# Side-chain requirements of an antibody Fv against a DUF4783 domain

The site on this DUF4783 domain-containing protein from Bacteroidota poses a problem of mixed chemistry. It consists mostly of β-strands, on which aromatic and aliphatic side chains lie among arginines and carboxylates. A binder has to cover the nonpolar surface while offering partners to the charged groups that it shields from water.

Target sequence: MITKKRIANFKWLSMISLLMFISIQHSAQAQTSSIPNEIVSALSNGDANRLSAYLNDNVELFIENKNDIYSRQQAVSILNDFFHRFKVSDFKVIHQGNRDNSSFIIGILSTATENFRVYILTRKSDNKTIILQLRIETSNE

Starting Fv: VH: QVQLQESGPGLVKPSQTLSLTCSFSGFGLRALLMDVGWIRQPSGKGLEWLAYITYDDNKYYNPSLKSRLTISKDTSKNQVSLKITSVTAADTAVYFCARESFFSYDYWGQGTLVTVSS VL: DIQMTQSTSSLSASVGDRVTITCRASQRINNELAWYQQKPGKAVKLLIYYADILQSGVPSRFSGSGSGTDYTLTISSLQQEDFATYFCQQYLTWPTTFGQGTKLEIK

The two are predicted to dock like this:
């Protein structure tokens, strides 16, 4: 009686091991965003100059209901002005994703006066991550 | 403001190649900095994604149609083009181009009707 | 491929009604879903992205909700200009796919 129960448990344990192997492979596919922590840190400190290293030569910037394509230098100037008017206290990533060489994050930028949703689209080229698009919107969409 | 405009032949005979062009305005060389997709809608049916091209010239095709599709861009003309070879009546649809941003399509053209008929 | 199903192809309603349109994914899509509005002769309009984020310039009577495989678009007080066809799209996996659409008609 006990021997038959141990044999059944062994077969059940083998099935559990196979299911855990499949589950581990699924977990390995659930990767976090490939966006560098330095981008998140720069946003958390409201530091447009640190973002500059990651901006494409020309970047699409949506800010304060204006959308245009700016040079890296213009985008840094616009972001510096924004961060001087809105003193950042925190940036929290609320979502992220990857598709091919592209990645994005969406986060909440907390300031003393109001919160913003920030959207960042990046692409990896030659082992470098570059920001192609940055959007800053009010959280009351 | 980004604006997209499709242009196409209107009428195409079976077995011919359908050529479509998407033109951009509002930003200078937007085709250089945009990911662009083509979507079609047969009469009374849903949307079908066809192809997409990234700003850095990576190309992706709907697997069910891949052998017949060619997407390309001309950054000097600020245009993206789609070709569909060996058309049949099943290719009759309204064809849209749209800008992909954050994996969804935030700017669309108005669409152009293409009819495949003898 | 992930299939997107809108079980209702046509829905009749009156101005002022609360309308709910549903979309089901064949697998979990982690809120990577958009809603679009289509009117004849007009450019398709993005309404909602990431399941519940309202696109800039879209009226606040539109809202999105849901998780996992089941998602909804709600119009809290239907206006004359809201009579249109509504599509969902998943963008979690390649290739991106659309629902077949729900046509909202005047009663």
């Amino acid at each position: 009686m006990i021997t038959k129960k141990r044999i059944a448990n062994f077969k059940w344990l083998s099935m559990i091991s196979l299911l855990m192997f499949i589950s581990i492979q699924h977990s390995a596919q659930a990767q976090t965003s490939s966006i560098p922590n330095e981008i998140v840190s720069a946003l958390s400190n409201g530091d447009a100059n640190r973002l500059s290293a990651y901006l494409n030569d020309n970047v699409e910037l949506f800010i304060e209901n204006k959308n245009d394509i700016y040079s890296r230098q213009q985008a840094v100037s616009i972001l510096n002005d924004f961060f001087h008017r809105f003193k950042v206290s925190d940036f929290k990533v609320i979502h992220q994703g990857n598709r091919d060489n592209s990645s994005f994050i969406i986060g909440i930028l907390s300031t003393a006066t109001e919160n913003f949703r920030v959207y960042i689209l990046t692409r990896k080229s030659d082992n470098k991550t570059i920001i192609l698009q940055l959007r800053i919107e009010t959280s009351n969409e | 403001q980004v604006q997209l405009q499709e242009s196409g032949p209107g009428l195409v005979k079976p077995s011919q190649t359908l050529s479509l062009t998407c033109s951009f305005s509002g930003f200078g060389l937007r085709a250089l900095l945009m990911d662009v997709g083509w979507i079609r809608q047969p009469s009374g049916k849903g949307l079908e994604w066809l192809a997409y091209i990234t700003y850095d010239d990576n190309k992706y095709y709907n697997p069910s149609l891949k052998s017949r599709l060619t997407i390309s861009k001309d950054t000097s003309k600020n245009q993206v083009s789609l070709k569909i070879t060996s058309v049949t009546a099943a290719d009759t649809a309204v064809y849209f181009c749209a800008r992909e941003s954050f994996f969804s399509y935030d700017y669309w053209g108005q669409g152009t009707l293409v009819t495949v008929s003898s | 491929d992930i299939q997107m199903t809108q079980s209702t192809s046509s829905l009749s309603a009156s101005v002022g009604d609360r309308v709910t349109i549903t979309c089901r994914a064949s697998q979990r899509i982690n809120n990577e879903l958009a809603w679009y509005q289509q009117k004849p002769g007009k450019a398709v309009k993005l309404l909602i992205y990431y399941a519940d984020i309202l696109q800039s310039g879209v009226p606040s009577r539109f809202s999105g909700s849901g998780s996992g495989t089941d998602y909804t678009l709600t119009i809290s007080s239907l206006q004359q200009e809201d009579f249109a066809t509504y599509f969902c799209q998943q963008y979690l996996t390649w290739p991106t796919t659309f629902g077949q659409g729900t046509k909202l008609e005047i009663k």

All structures and binding outcomes here come from computational prediction, and none is measured. Binder residues carry H: for the heavy chain or L: for the light chain, and target residues have no prefix. Numbering runs sequentially along each chain. Each design is made from the template, the best design up to that point.

## Heavy CDR2 and the light-chain loops

Design 1 changes D to L at position H:56 and N to V at position L:30. The aspartate, in heavy CDR2, forms a salt bridge with R123, while the asparagine, in light CDR1, has no lasting contact. The prediction is that this variant will lose much of its affinity. It yields no reliable pose, so its contacts are unknown. Losing the salt bridge is a plausible cause, but the two changes are not separated. The starting Fv remains the template.

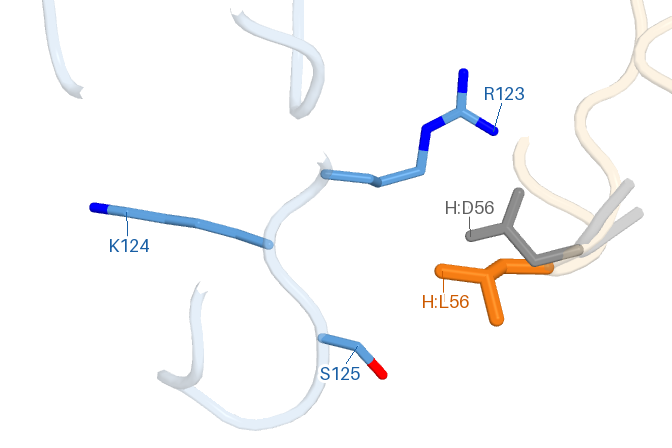
D to L at H:56 near R123, K124 and S125, with the old side chain gray, the new one orange and target residues blue. Throughout, dashed lines are the polar contacts of just the one model drawn; a bond that most other predictions lack is treated as absent in the text.

Design 2 changes E to L at position L:32 and I to S at position L:53. The glutamate has no regular partner, and the isoleucine, in light CDR2, only grazes R117 and Y119. The binder with both changes is predicted to outbind the template, and replaces it. In a shifted pose, L:L32 rests against F104 and L:S53 hydrogen-bonds to R117 and Y119. Further hydrogen bonds join H:Y52 to R99 and the L:N30 backbone to H95. Either change may contribute, since leucine suits an aromatic neighbour better than a carboxylate does, and serine offers polar neighbours a hydroxyl.

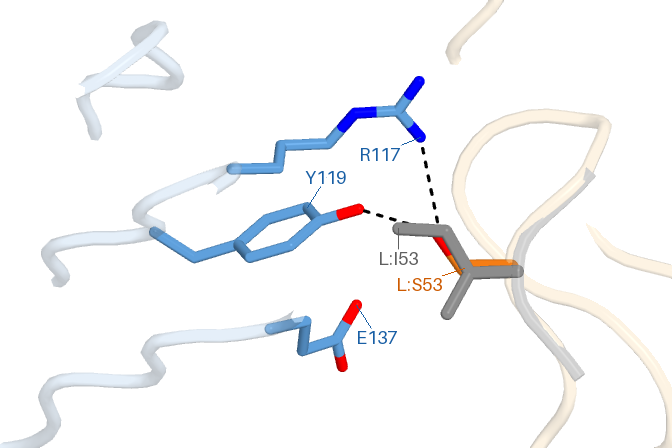
I to S at L:53 with R117, Y119 and E137, the old binder superimposed on the new pose.

Design 3 changes N to D at position L:30, where the asparagine lies against H95 and bonds to it through the backbone. Versus the template, this variant is expected to bind about equally well. The aspartate still touches H95 without the hydrogen bond, which suggests that neither that bond nor a neutral side chain is essential. The change is not kept.

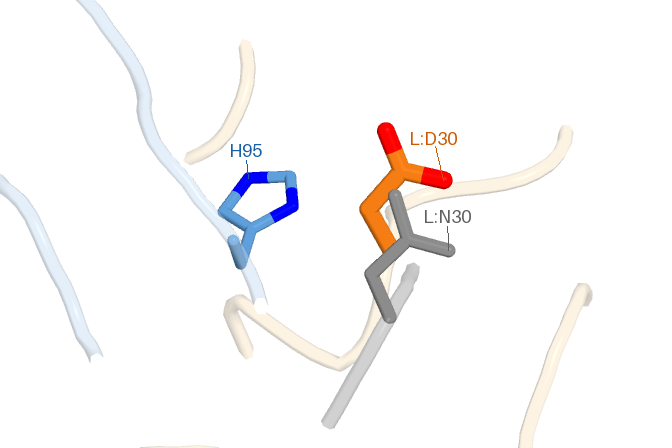
N to D at L:30 beside H95.

## Heavy CDR1 and the CDR2 region of each chain

Design 4 changes R to L at position H:30 and T to S at position H:54. The arginine pairs with E60 and leans on I69, and the threonine touches R123. For this variant, predicted affinity stays level, and the template stands. Leucine preserves the I69 contact, while serine hardly reaches R123. Elsewhere, H:Y52 lets go of R99 and L:W94 gains a hydrogen bond to D100. The H:R30 salt bridge appears dispensable, as ion pairs open to water often are.

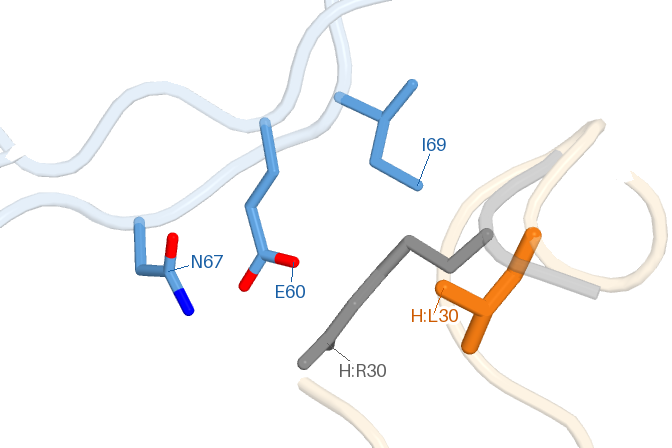
R to L at H:30 with E60, N67 and I69.

Design 5 changes Y to T at position H:60 and D to P at position L:52. The tyrosine sits against D100, and the aspartate forms a salt bridge with R117. Together the changes are neutral for modelled binding and are not carried forward. Threonine hydrogen-bonds to D100, whereas proline makes no lasting contact. The new bond may offset the lost ion pair, or both may be worth little.

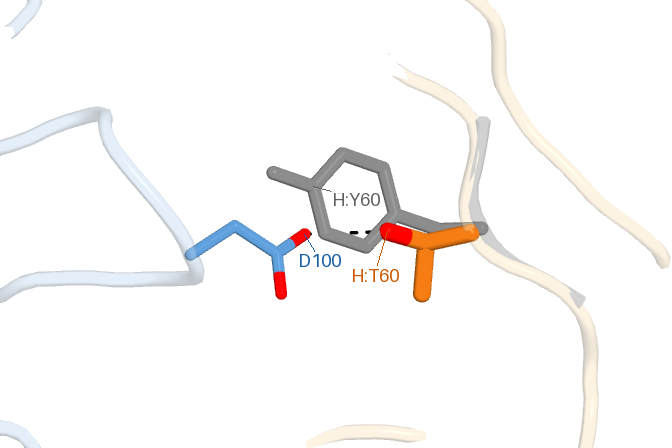
Y to T at H:60 beside D100, the old binder superimposed on the new pose.

Design 6 changes L to N at position H:29 and Y to S at position L:49. The leucine touches I69, and the tyrosine, a framework residue, lies against Y119 and hydrogen-bonds to R135 and E137. Assessed against the target, the variant shows essentially no change in computed affinity, so the template stays. Asparagine still reaches I69, but serine is out of contact, and L:S53 loses its bond to R117. The tyrosine's polar contacts probably bring little net benefit.

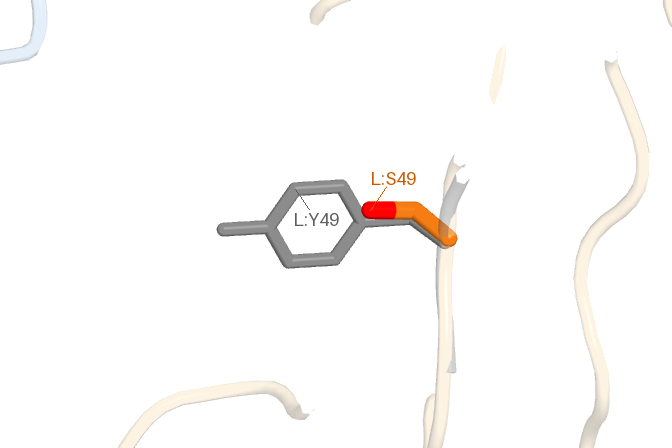
Y to S at L:49, the old binder superimposed on the new pose, with no target residue near enough to draw.

## Heavy CDR2 and CDR3

Design 7 changes only D to W at position H:56, where the aspartate pairs with R123. The model indicates that this variant will lose a great deal of affinity, and it is dropped. Tryptophan spreads across R123, S125, I130 and L132 but cannot form the salt bridge. Broad packing is apparently no substitute for a small, charged side chain here, a reading that also fits the leucine in design 1.

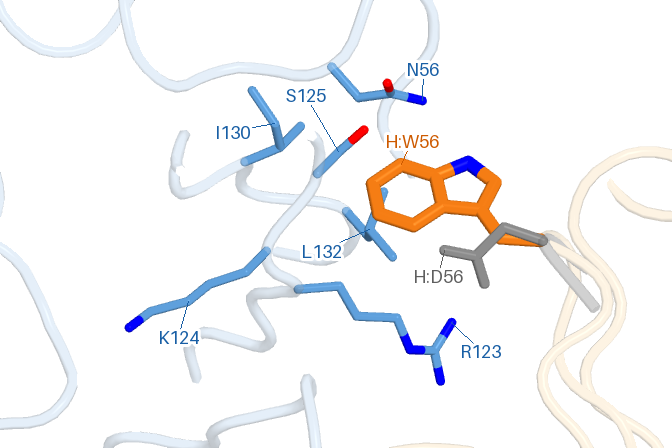
D to W at H:56 among R123, S125, I130 and L132.

Design 8 changes F to Y at position H:102. This CDR3 ring covers Y119, I120, L121, Q133 and R135. The binder with tyrosine matches the template in predicted affinity and is not adopted. Its ring keeps most of the packing and adds hydrogen bonds to the backbone of Q133 and L134. Those bonds may only repay the cost of taking the hydroxyl out of water.

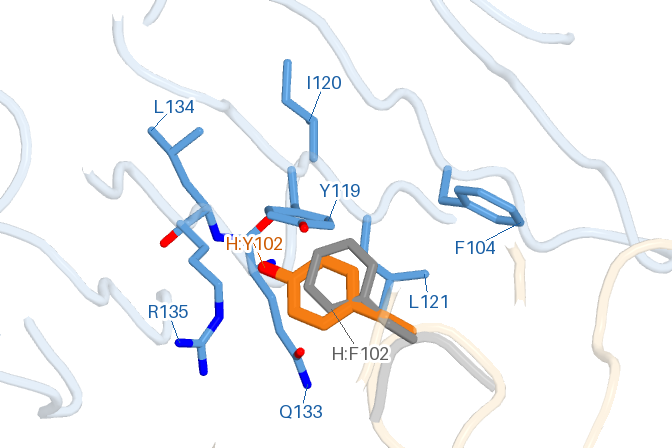
F to Y at H:102 with Y119, I120, L121, Q133, L134 and R135.

Design 9 changes F to E at position H:103, whose ring contacts R99, S102, F104 and L121. Versus the template, the glutamate variant is modelled to bind about as well, and is not kept. Only the F104 contact survives, although H:F102, L:Y49 and L:S53 pick up contacts elsewhere. These gains, or the positive charge of nearby R99, may compensate for the ring, though no salt bridge appears.

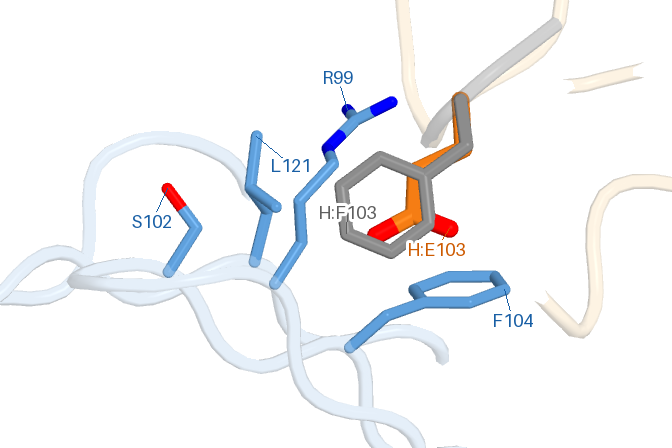
F to E at H:103 with R99, S102, F104 and L121.

Design 10 changes Y to N at position H:52 and N to H at position H:58. The tyrosine lies along R99 and hydrogen-bonds to it, while the asparagine just brushes N101. For this pair, computed affinity stays level, leaving the template in place. H:N52 loses touch with the target, and H:H58 remains marginal. R99 now bonds to the backbone of L:Y91, which may make up for the tyrosine.

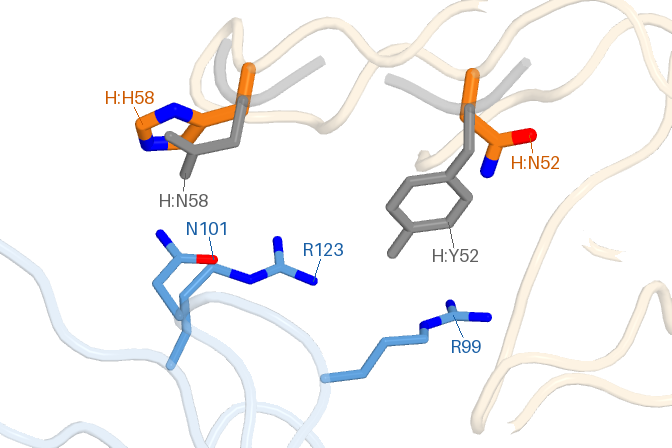
Y to N at H:52 and N to H at H:58, with R99, N101 and R123.

Design 11 changes F to K at position H:103 and N to L at position L:30. The phenylalanine meets R99, S102, F104 and L121, and the asparagine contacts H95. These changes severely hurt predicted binding and are discarded. No dependable pose emerges. Since glutamate is tolerated at H:103, repulsion between lysine and R99 is a likelier cause than loss of the ring, but the leucine may share the responsibility.

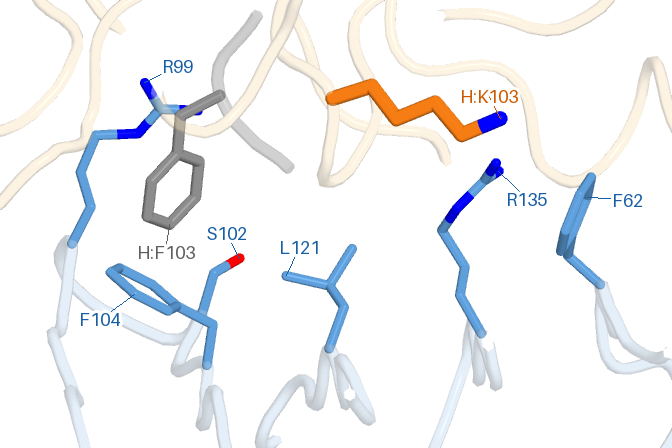
F to K at H:103 near R99, S102, F104 and L121, the variant superimposed on the template's pose.

Design 12 changes Y to Q at position H:52, replacing the ring that contacts R99. Evaluated against the target, the variant gives no appreciable change in predicted affinity, and the template holds. Glutamine finds no steady partner, and R99 again bonds to the L:Y91 backbone. As in design 10, this alternative bond seems to make the tyrosine optional.

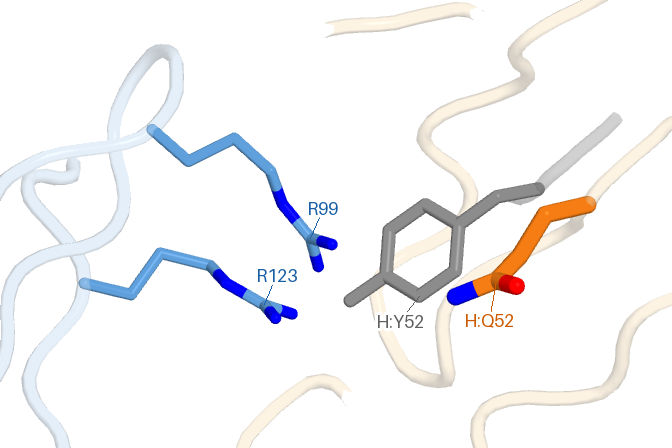
Y to Q at H:52 with R99 and R123.

## The CDR1 loops

Design 13 changes L to W at position H:29 and D to W at position H:35. The leucine touches I69, and the aspartate is another salt-bridge partner of R123. The expectation from the model is that this variant will lose affinity, so it is set aside. The pose shifts, placing H:W29 on N58 and I69 and H:W35 on L121, and H:S101 loses its hydrogen bond to Q133. Taking a carboxylate from R123 is a likely cost, as in design 7, although the bulk of either tryptophan could also matter.

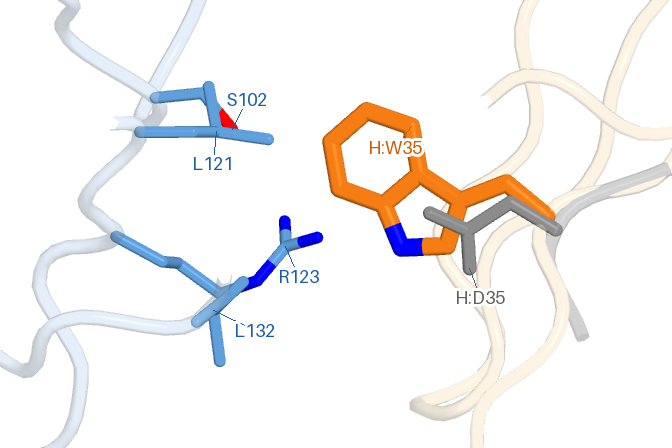
D to W at H:35 with S102, L121, R123 and L132, the old binder superimposed on the new pose.

Design 14 changes L to V at position L:32, where the leucine rests on F104. The binder with valine outbinds the template in the prediction and becomes the new template. Valine contacts H95 instead, while L:Y91 takes up packing against F104. L:N30 and L:Y50 both lose hydrogen bonds to H95. The shorter side chain may make room for the two aromatic rings to meet while keeping this patch nonpolar.

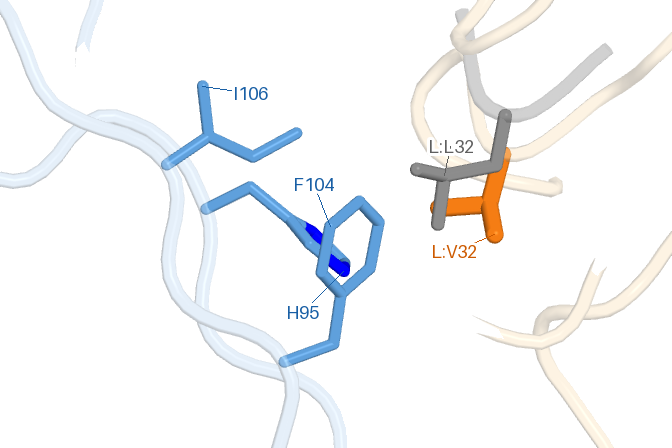
L to V at L:32 with H95, F104 and I106.

## Around the target's charged side chains

Design 15 changes D to L at position L:52 and L to V at position L:92. The aspartate pairs with R117 but also lies near the like-charged E141, and the leucine skims H95. Versus the template, this variant is predicted to bind worse, and it is dropped. L:L52 has no stable contact, and L:V92 still only skims H95. L:Y49 and L:S53 lose contacts with Y119, and L:Y50 leaves H95. Design 5 gives up the same salt bridge without a net penalty, so this wider loosening may matter more, whichever change causes it.

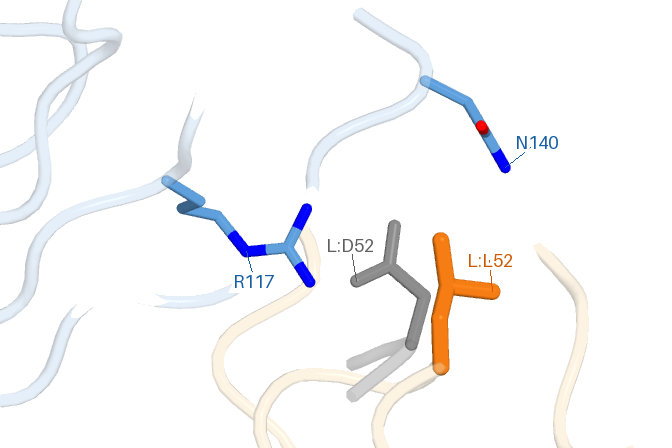
D to L at L:52 with R117 and N140.

Design 16 changes R to L at position H:30 and N to E at position H:58. The arginine engages E60 and I69, and the asparagine has no regular contact. For this variant, modelled affinity stays level, and neither change is retained. Leucine lies against E60 and I69, and glutamate hydrogen-bonds to N101. With designs 4 and 10, this suggests that both positions are permissive.

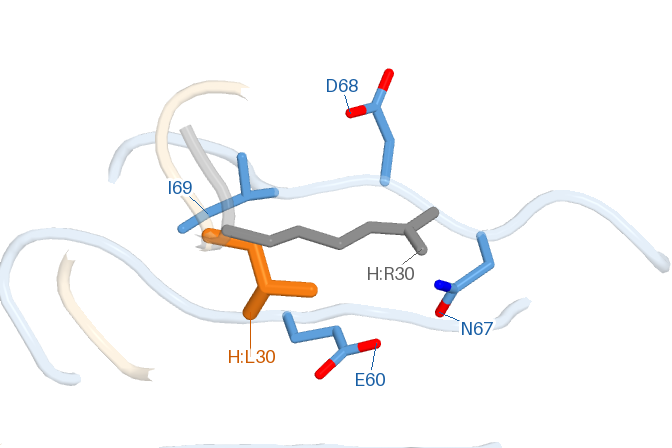
R to L at H:30 with E60, N67, D68 and I69.

Design 17 changes E to D at position H:100 and Y to F at position L:49. The glutamate, in heavy CDR3, pairs with R99, and the tyrosine touches Y119 and hydrogen-bonds to E137. The changes help predicted binding, and both are kept. In a shifted pose, H:D100 forms salt bridges with both R99 and R123, and L:F49 lies against Y119 and R135. Heavy CDR1 also resettles, with H:F27 taking over I69 from H:L29 and H:R30. The shorter acid may fit better between the arginines, and phenylalanine has no hydroxyl to desolvate, but neither change is tested alone.

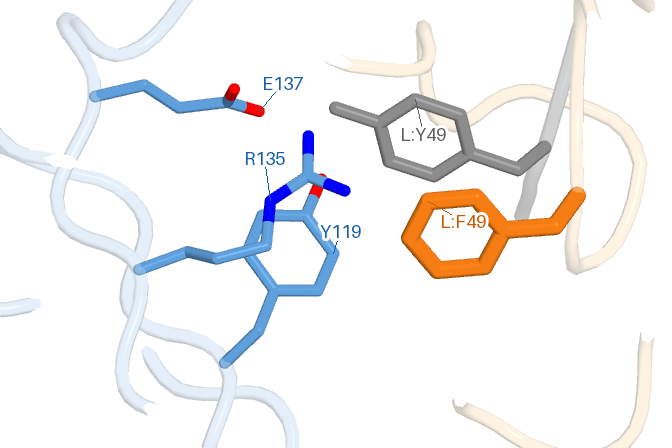
Y to F at L:49 with Y119, R135 and E137.

## The interface as a whole

Design 17 is the best overall, with a confidently modelled interface and far better predicted binding than the starting Fv. It carries E to D at H:100, E to V at L:32, Y to F at L:49 and I to S at L:53.

Final Fv: VH: QVQLQESGPGLVKPSQTLSLTCSFSGFGLRALLMDVGWIRQPSGKGLEWLAYITYDDNKYYNPSLKSRLTISKDTSKNQVSLKITSVTAADTAVYFCARDSFFSYDYWGQGTLVTVSS VL: DIQMTQSTSSLSASVGDRVTITCRASQRINNVLAWYQQKPGKAVKLLIFYADSLQSGVPSRFSGSGSGTDYTLTISSLQQEDFATYFCQQYLTWPTTFGQGTKLEIK

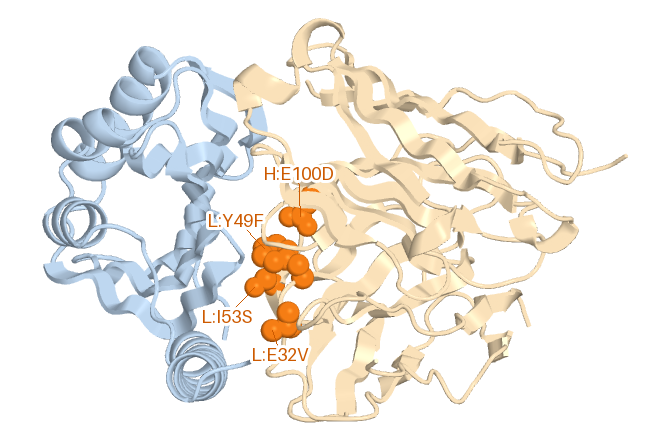
The final complex, with the target pale blue, the binder pale orange and side chains that differ from the start as orange spheres.

The predictions favor small acidic side chains around R99 and R123. In the final model, H:D35 pairs with R123, H:D100 bridges both arginines, and H:D56, earlier a partner of R123, hydrogen-bonds to N101. Alongside them, an aromatic ring at H:102, phenylalanine or tyrosine, covers the strand from Y119 to L121. H:103 meets F104 and accepts phenylalanine or glutamate.

On the light chain, the favored combination is a compact nonpolar residue at L:32, serine at L:53 and phenylalanine at L:49, the last two facing Y119. Positions H:30, H:52, H:58 and H:60 tolerate the replacements tried.

The predictions argue most clearly against hydrophobic replacements for H:D56. On the weaker evidence of paired changes, they also discourage tryptophan at H:35, leucine at L:52 and a positive charge at H:103, next to R99.